Gluconokinase, here from Actinomycetes, is an enzyme that uses ATP to phosphorylate gluconate. The site for this 65-residue minibinder spans several helices and loops, mixing hydrophobic patches with polar and charged side chains.

Target sequence: MTAQASGTTSTPTVRHIVCMGVSGTGKSVVGEYLAAELGAVFADADSFHPQANKAKMAAGIPLTDEDRWPWLENLRQWIADQDKDGVTTVLACSALKRSYRDILAAGAEGVFFLHLVASKAITAERMNARAGHFMPASLLDSQLATLEDLDDDEFGEEVSNNGSLEQTQASALRSIAEHSPEATP

Starting binder: PPFERPEPKNDEEAAAYIEELTREFLREGNLTEEEFRAEMIRLYVKFPEFFKDYFGIDDTSDLWP

Predicted complex (target, then binder):
Amino acid sequence: MTAQASGTTSTPTVRHIVCMGVSGTGKSVVGEYLAAELGAVFADADSFHPQANKAKMAAGIPLTDEDRWPWLENLRQWIADQDKDGVTTVLACSALKRSYRDILAAGAEGVFFLHLVASKAITAERMNARAGHFMPASLLDSQLATLEDLDDDEFGEEVSNNGSLEQTQASALRSIAEHSPEATP
Amino acid sequence: PPFERPEPKNDEEAAAYIEELTREFLREGNLTEEEFRAEMIRLYVKFPEFFKDYFGIDDTSDLWP
């Protein structure tokens, strides 16, 4: 569109959802719930790593951004393939940086980022819920330091997971419905 | 290798392995934080459903990013 008038841009409809956030915020649990409620296909982003990334992590080595680009492209391509077939997707992916989210969003129109957020204390508690075991705070600190919050120009919304799972699931569905203008009364 | 124990083969052995790994990390001089992180990343790749169920960790791609 080379001559688009101001104010005539249509609002995007949610066609794909990325459940994002730091570890321990329930991305997979909420994502699977949403997929079931919406009749969407669920995927866990971890399953899309190329073998080189799997080997590196299996050796105990953290990934770099250079390692992440092929993985993010695999995810983008999967979203594009599903969109071409008219299939709605829900993807559980931390998606901590804007540059990662831009790659995913390029997969199709209507890629919505649902950012699950809980307080640091609640997130840490959920990661160490088993008696006598403590995950180092350094993991959560590292992820929180890396996290770039959703920008105003991104298609997405923060949803609290400080409360019960049921409350979080209800808030997630409401957020999606409010960003699907053709389905909103 | 800084933490030499038999390689765990299932979730029960992984739990015991991580319990010992955590004790060695907490004892001064036996395991550095970097060594602990490396072992946890490696174990998560091998036992991802266990980490999800046991620790609520559901994302390996950003472990200690």

All structures and binding effects here are computed, not measured. Each mutant is built on and compared with the reference, the best design so far. Mutations are always in the binder.

## Mutant 1: I57F + L63E

In the binder's tail loop, Ile57 rests against target Met127 and Leu63 against target Leu139. What happens when the first becomes aromatic and the second acidic?

Result: Computed binding goes down sharply, and no reliable pose emerges. A charge beside a hydrophobic partner is a plausible cause, but the two mutations are not separated here.

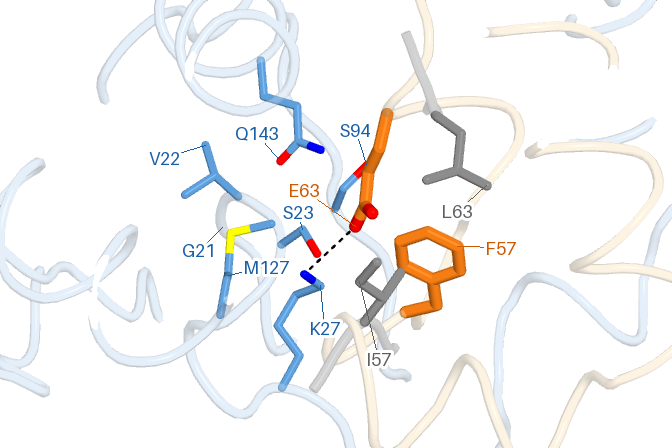
I57F + L63E, with old side chains in gray, new ones in orange, and target residues including Lys27, Met127 and Gln143 in blue. These views use one predicted model apiece and draw its polar contacts as dashes; the discussion ignores those that don't recur across predictions.

## Mutant 2: L63I + W64I

Tail residues Leu63 and Trp64 both touch target Leu139, and Trp64 also hydrogen-bonds to target Ser138. Can isoleucine stand in for both?

Result: The pair is strongly disfavored by the calculation, and the binder's placement is uncertain. Losing tryptophan's broad ring and hydrogen-bond donor may matter.

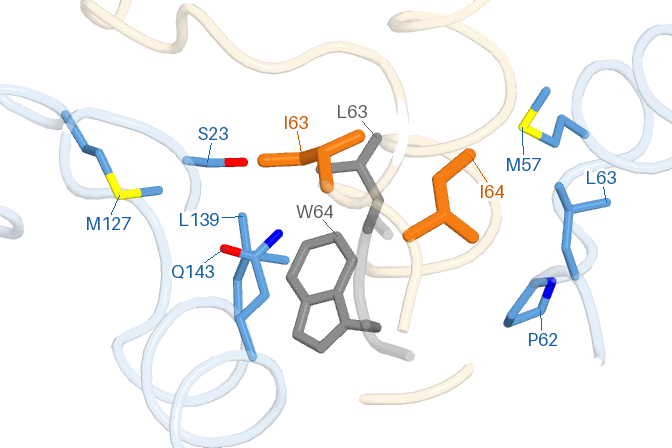
L63I + W64I overlaid on the earlier pose, near target Pro62, Leu139 and Gln143.

## Mutant 3: E33R + D53E

Glu33 in binder helix 2 hydrogen-bonds to target Ser138, while Asp53 in helix 3 only grazes target Arg130. What comes of reversing the first charge and lengthening the second side chain?

Result: This is predicted to impair binding. Without a dependable pose, disruption of the Ser138 bond remains a guess.

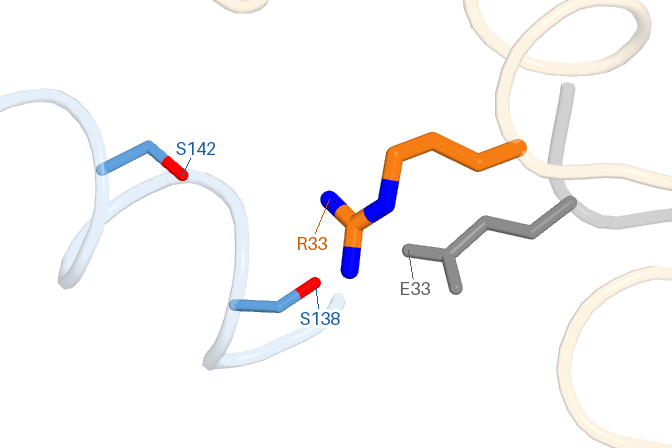
E33R beside target Ser138 and Ser142.

## Mutant 4: L63I

Binder Leu63 lies against target Leu139. Does moving its branch point, by switching to isoleucine, matter?

Result: Computed binding is essentially unchanged, and the starting design remains the reference. Ile63 only brushes Leu139, while contacts shift elsewhere. This tolerance suggests that mutant 2 suffered from W64I, alone or in combination.

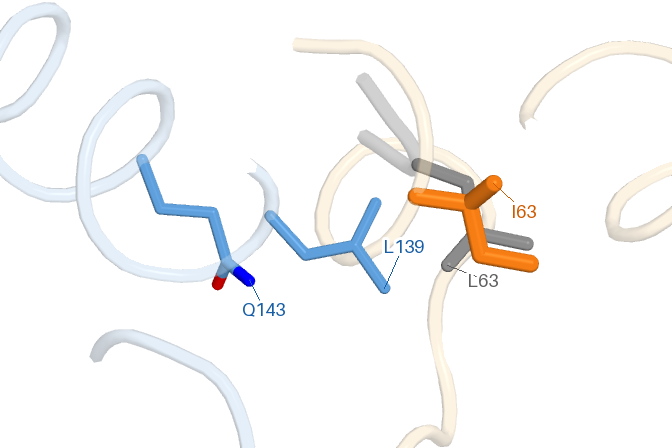
L63I with target Leu139 and Gln143.

## Mutant 5: T60F + W64E

Tail residue Thr60 touches target Met57 and hydrogen-bonds to target Asp46 through both backbone and side chain. Binder Trp64 meets target Ser138 and Leu139. How do a ring at 60 and an acid at 64 fare?

Result: The mutant scores below the reference. Phe60 keeps the backbone bond but lacks a hydroxyl for the second. Glu64 leaves its old partners, forming a salt bridge with target Arg68 and a backbone bond to target Gln143. The rearranged tail apparently loses more than it gains.

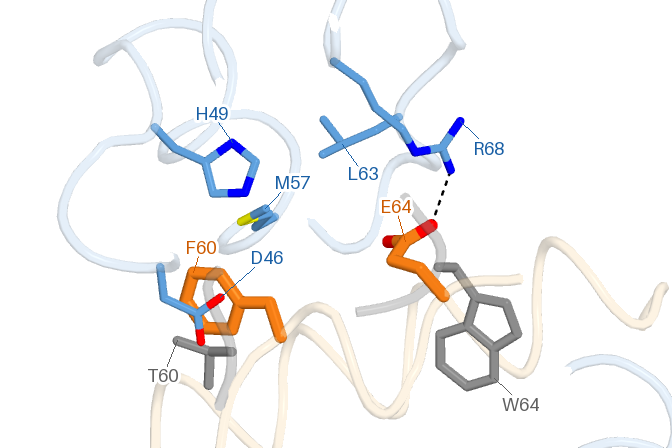
T60F + W64E near target Asp46, Met57 and Arg68, with the old binder overlaid on the new pose.

## Mutant 6: L63D

Can aspartate, short and charged, replace binder Leu63 against target Leu139?

Result: L63D is computed to be highly unfavorable, leaving no trustworthy pose. Since isoleucine is tolerated and both mutants with an acid here fare badly, the position probably prefers a nonpolar side chain.

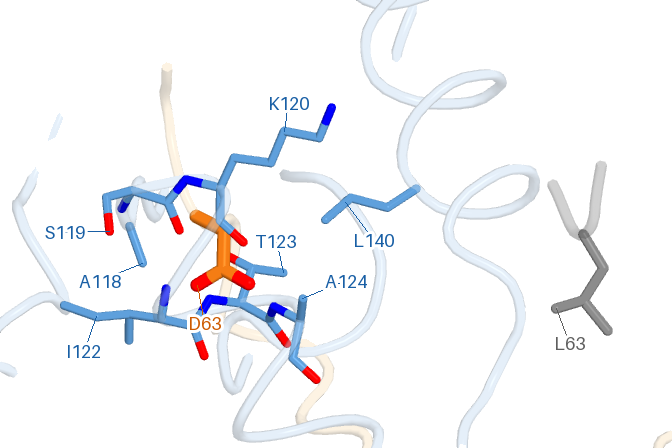
L63D overlaid on the earlier pose, with target Lys120, Thr123 and Leu140 among the residues drawn.

## Mutant 7: E33Q + I41N

On binder helix 2, Glu33 bonds to target Ser138, and Ile41 sits against target Met57, Gly60 and Pro62. What if both become amides?

Result: Computed binding goes down steeply. The complex cannot be modelled with confidence. Polar asparagine may suit that nonpolar patch poorly, though E33Q could contribute.

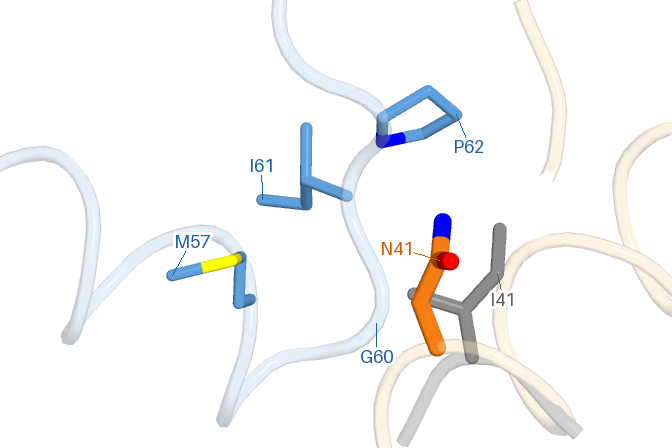
I41N among target Met57, Gly60, Ile61 and Pro62.

## Mutant 8: A38S + I41L

Ala38, also in helix 2, touches target Gly60, a turn away from where Ile41 meets target Met57, Gly60 and Pro62. What do an added hydroxyl and a reshaped hydrophobe do?

Result: The pair is predicted to improve binding and becomes the reference. Ser38 hydrogen-bonds to the Gly60 backbone, while Leu41 keeps Met57 and Gly60 but releases Pro62. Binder Arg37 and Asp62 gain bonds to target Ser142 and Ser23, respectively. Adding polar contacts while preserving hydrophobic cover may explain the gain, though neither mutation is tested alone.

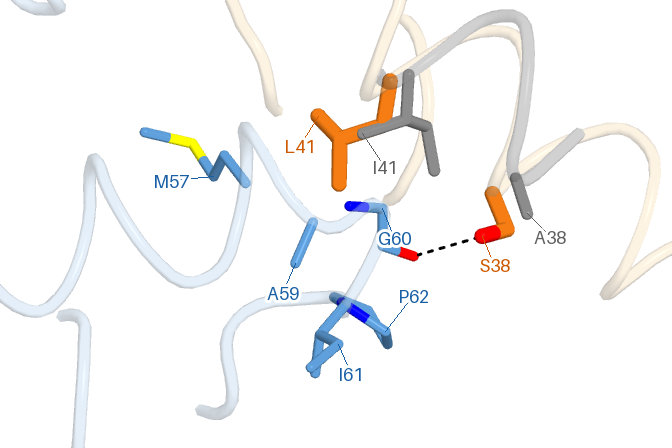
A38S + I41L facing target Met57, Gly60 and Pro62.

## Mutant 9: T60A

In this reference, tail residue Thr60 touches target Met57 and bonds to target Asp46 through its backbone only. What does trimming it to alanine do?

Result: Computed binding goes up, and T60A is carried forward. Ala60 retains both interactions, and a few other tail contacts disappear, so the contacts do not explain the gain. A smaller residue may simply fit more easily.

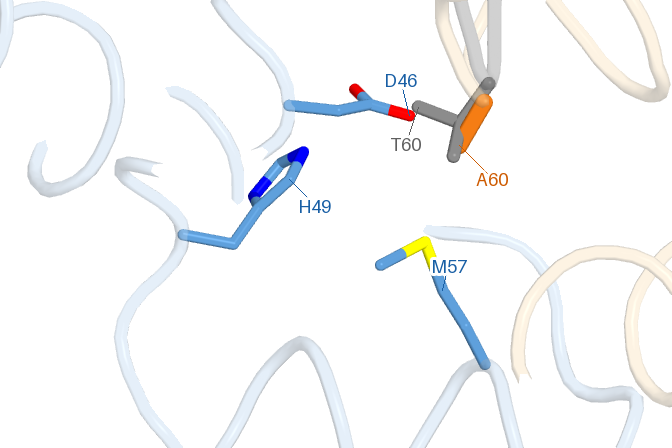
T60A with target Asp46, His49 and Met57.

## Mutant 10: E19D + R37G

Glu19 in binder helix 1 skims target Phe134. Arg37 in helix 2 lies on target Leu139 and hydrogen-bonds to target Ser142 and the Ser138 backbone. What follows from shortening both?

Result: The calculation disfavors this mutant. Asp19 gains a bond to target His133, but Gly37 makes no lasting contact, and binder Glu33 loses Ser138. Removing arginine is the likelier cause, especially as glycine also tends to destabilize helices.

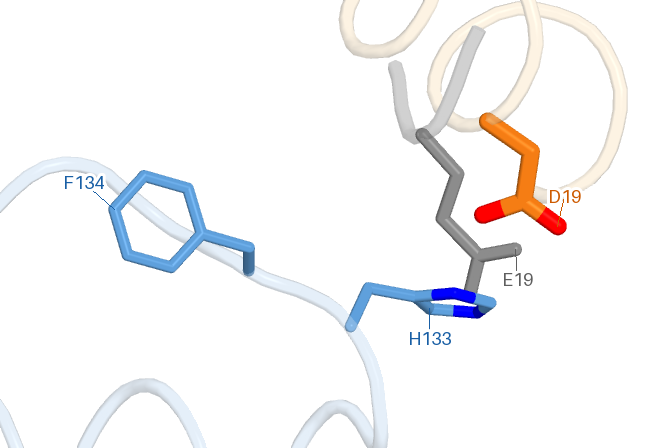
E19D next to target His133 and Phe134.

## Mutant 11: T22M + F55Y

Thr22 in binder helix 1 contacts target Phe134 and Pro136, and Phe55 in helix 3 contacts target Met135. How does this loop receive two larger side chains?

Result: The mutant scores about level with the reference and is not kept. Met22 switches to Met135, while Tyr55 keeps Met135 and adds target Ala131. One set of nonpolar contacts seems to substitute for another.

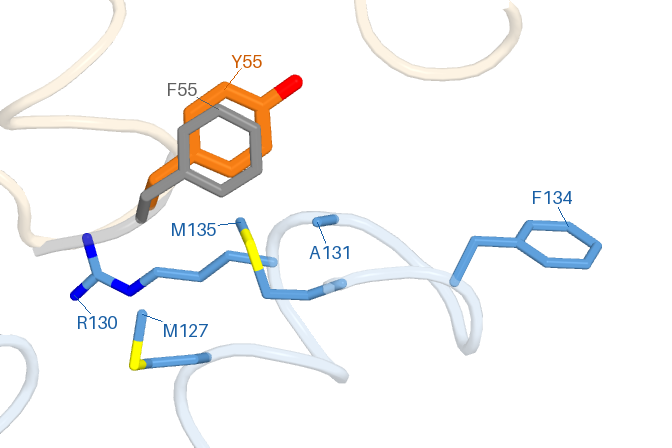
F55Y near target Ala131, Phe134 and Met135.

## Mutant 12: A60F

Tail residue Ala60 touches target Met57 and makes a backbone bond to target Asp46. What does phenylalanine do here by itself?

Result: A60F is computed to be unfavorable. Both interactions survive, but binder Phe36 loses target Leu139. With alanine ahead of both threonine and phenylalanine, limited room is a reasonable inference.

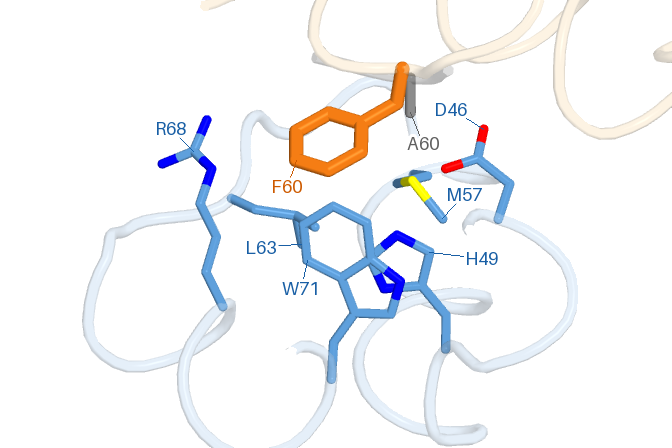
A60F amid target Asp46, Met57, Arg68 and Trp71.

## Mutant 13: V45E + D59G

Val45 in binder helix 2 nestles against target Met57 and Ala58. Tail residue Asp59 hydrogen-bonds to target Ser94, close to the like charge of target Asp46. What if an acid is added at 45 and removed at 59?

Result: The pair is predicted to impair binding severely, with no credible pose. Charge on a nonpolar patch, lost Ser94 bonds or a floppier tail could each be responsible.

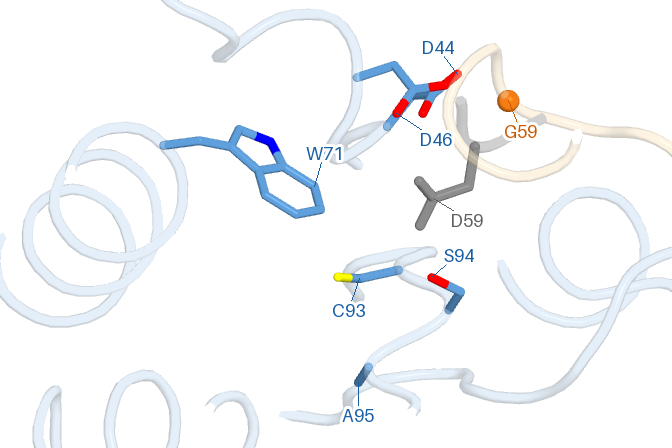
D59G near target Asp44, Asp46 and Ser94.

## Mutant 14: F55Y

Phe55 in binder helix 3 leans on target Met135. Does adding a hydroxyl matter on its own?

Result: Computed binding holds about steady, so the reference stands. Tyr55 again touches target Ala131 as well as Met135, suggesting that the shared ring does the useful work.

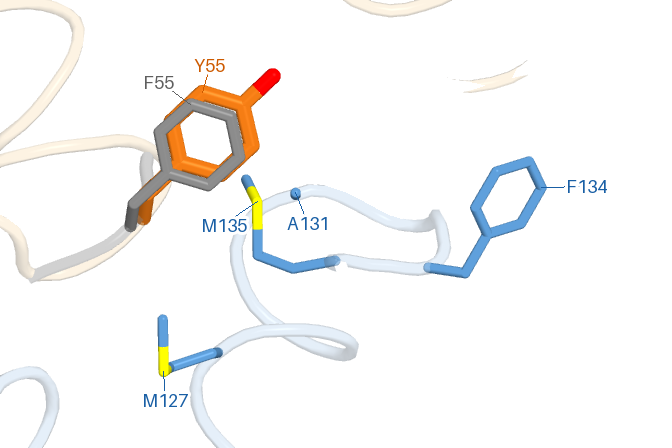
F55Y with target Met127, Ala131 and Met135.

## Mutant 15: K52R + F55Y

Lys52 in binder helix 3 touches target Ser28 and forms salt bridges with target Glu32 and Asp44. How does arginine compare, alongside tyrosine in place of Phe55 on target Met135?

Result: The calculation has no clear preference, and neither mutation is adopted. Arg52 keeps Ser28 and Glu32 but loses Asp44, while Tyr55 behaves as before. Either positive side chain appears adequate.

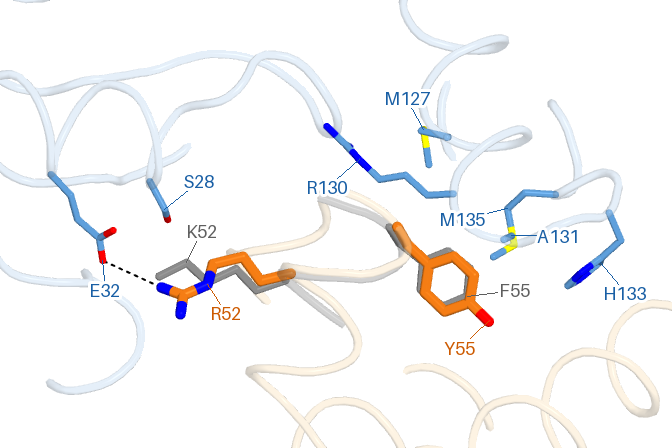
K52R + F55Y near target Ser28, Glu32, Ala131 and Met135.

## Mutant 16: R42Y

Arg42 in binder helix 2 rests on target Ala58. Can tyrosine take over?

Result: R42Y scores far below the reference. Tyr42 makes only glancing contact with target Met57, Ala58 and Gly60. Despite gains elsewhere, binder Phe36 loses target Leu139 and binder Leu41 loses target Ile61. A rigid ring may unsettle the helix's fit, though these changes hardly explain so large a drop.

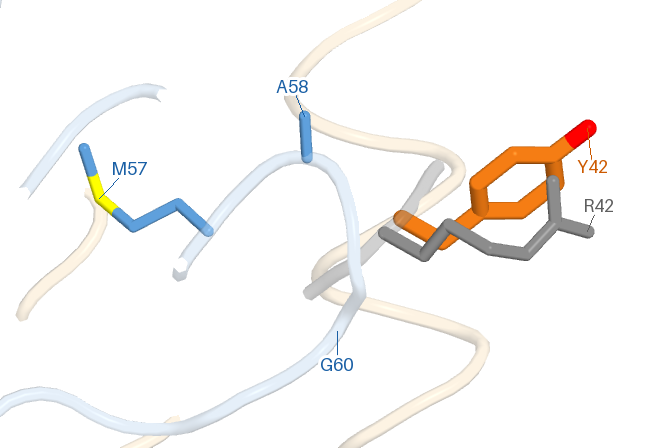
R42Y opposite target Met57, Ala58 and Gly60.

## Mutant 17: D59S + S61D

In the tail, Asp59 bonds to target Ser94 near acidic target Asp46, while Ser61 scarcely reaches target Arg68 and Trp71. What if the two side chains trade places?

Result: The swap is favored by the calculation and becomes the reference. Ser59 keeps a hydrogen bond to Ser94, and Asp61 forms a salt bridge with Arg68. Moving the charge plausibly exchanges repulsion for attraction, although each mutation's share is unknown.

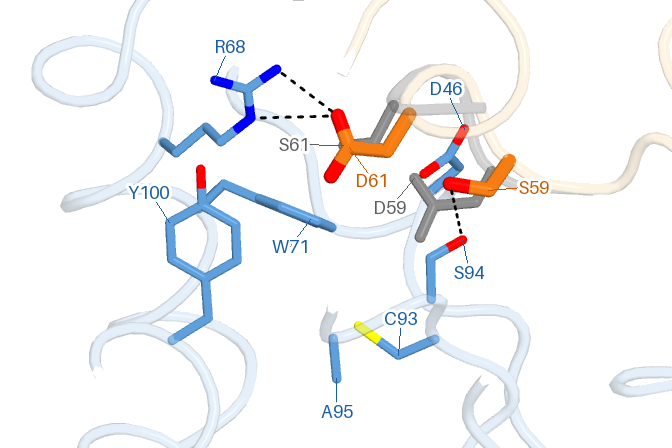
D59S + S61D with target Asp46, Arg68, Trp71 and Ser94.

## The resulting design

Mutant 17 is the best overall. It carries A38S + I41L + D59S + T60A + S61D, scores far above the starting binder and has a confidently predicted interface.

Final sequence: PPFERPEPKNDEEAAAYIEELTREFLREGNLTEEEFRSEMLRLYVKFPEFFKDYFGIDSADDLWP

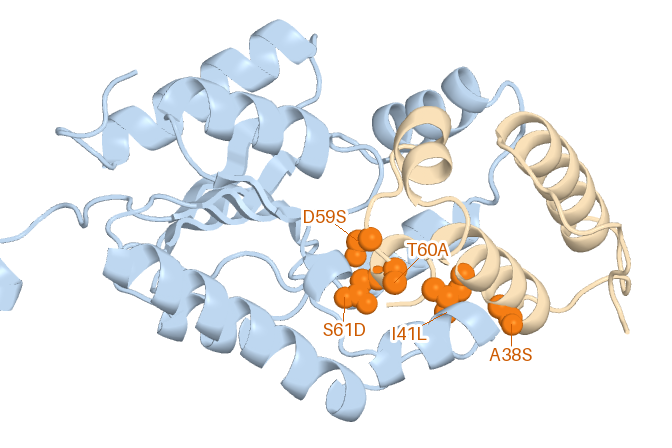
The final complex, with the target in pale blue, the binder in pale orange and side chains that differ from the start as orange spheres.

## What this target wants

Along binder helix 2, the predictions favor hydrophobic contact edged with hydrogen bonds. Leu41 and Val45 cover target Met57, with Ser38 bonding to the nearby backbone. Binder Phe36 and Met40, joined by Phe25, Leu26 and Phe55, cover the target's Phe134–Pro136 loop, while binder Glu33 and Arg37 reach the adjoining serines. On helix 3, position 52 accepts lysine or arginine opposite target Glu32, and 55 accepts phenylalanine or tyrosine.

In the tail, the predictions favor carefully placed charge: acids at 58 and 62 for target Lys27, another at 61 for target Arg68, and neutral, small residues at 59 and 60 near target Asp46. They also support keeping tryptophan at 64 and leucine or isoleucine at 63, although 63 is not among the final interface contacts.

The clearest changes to avoid, by the calculation, are aspartate at 63, phenylalanine at 60 and tyrosine at 42. Polar replacements at 41 or 45, glycine at 37 or 59, and substitutions at 33 or 64 also look unfavorable, but that evidence comes only from paired mutations.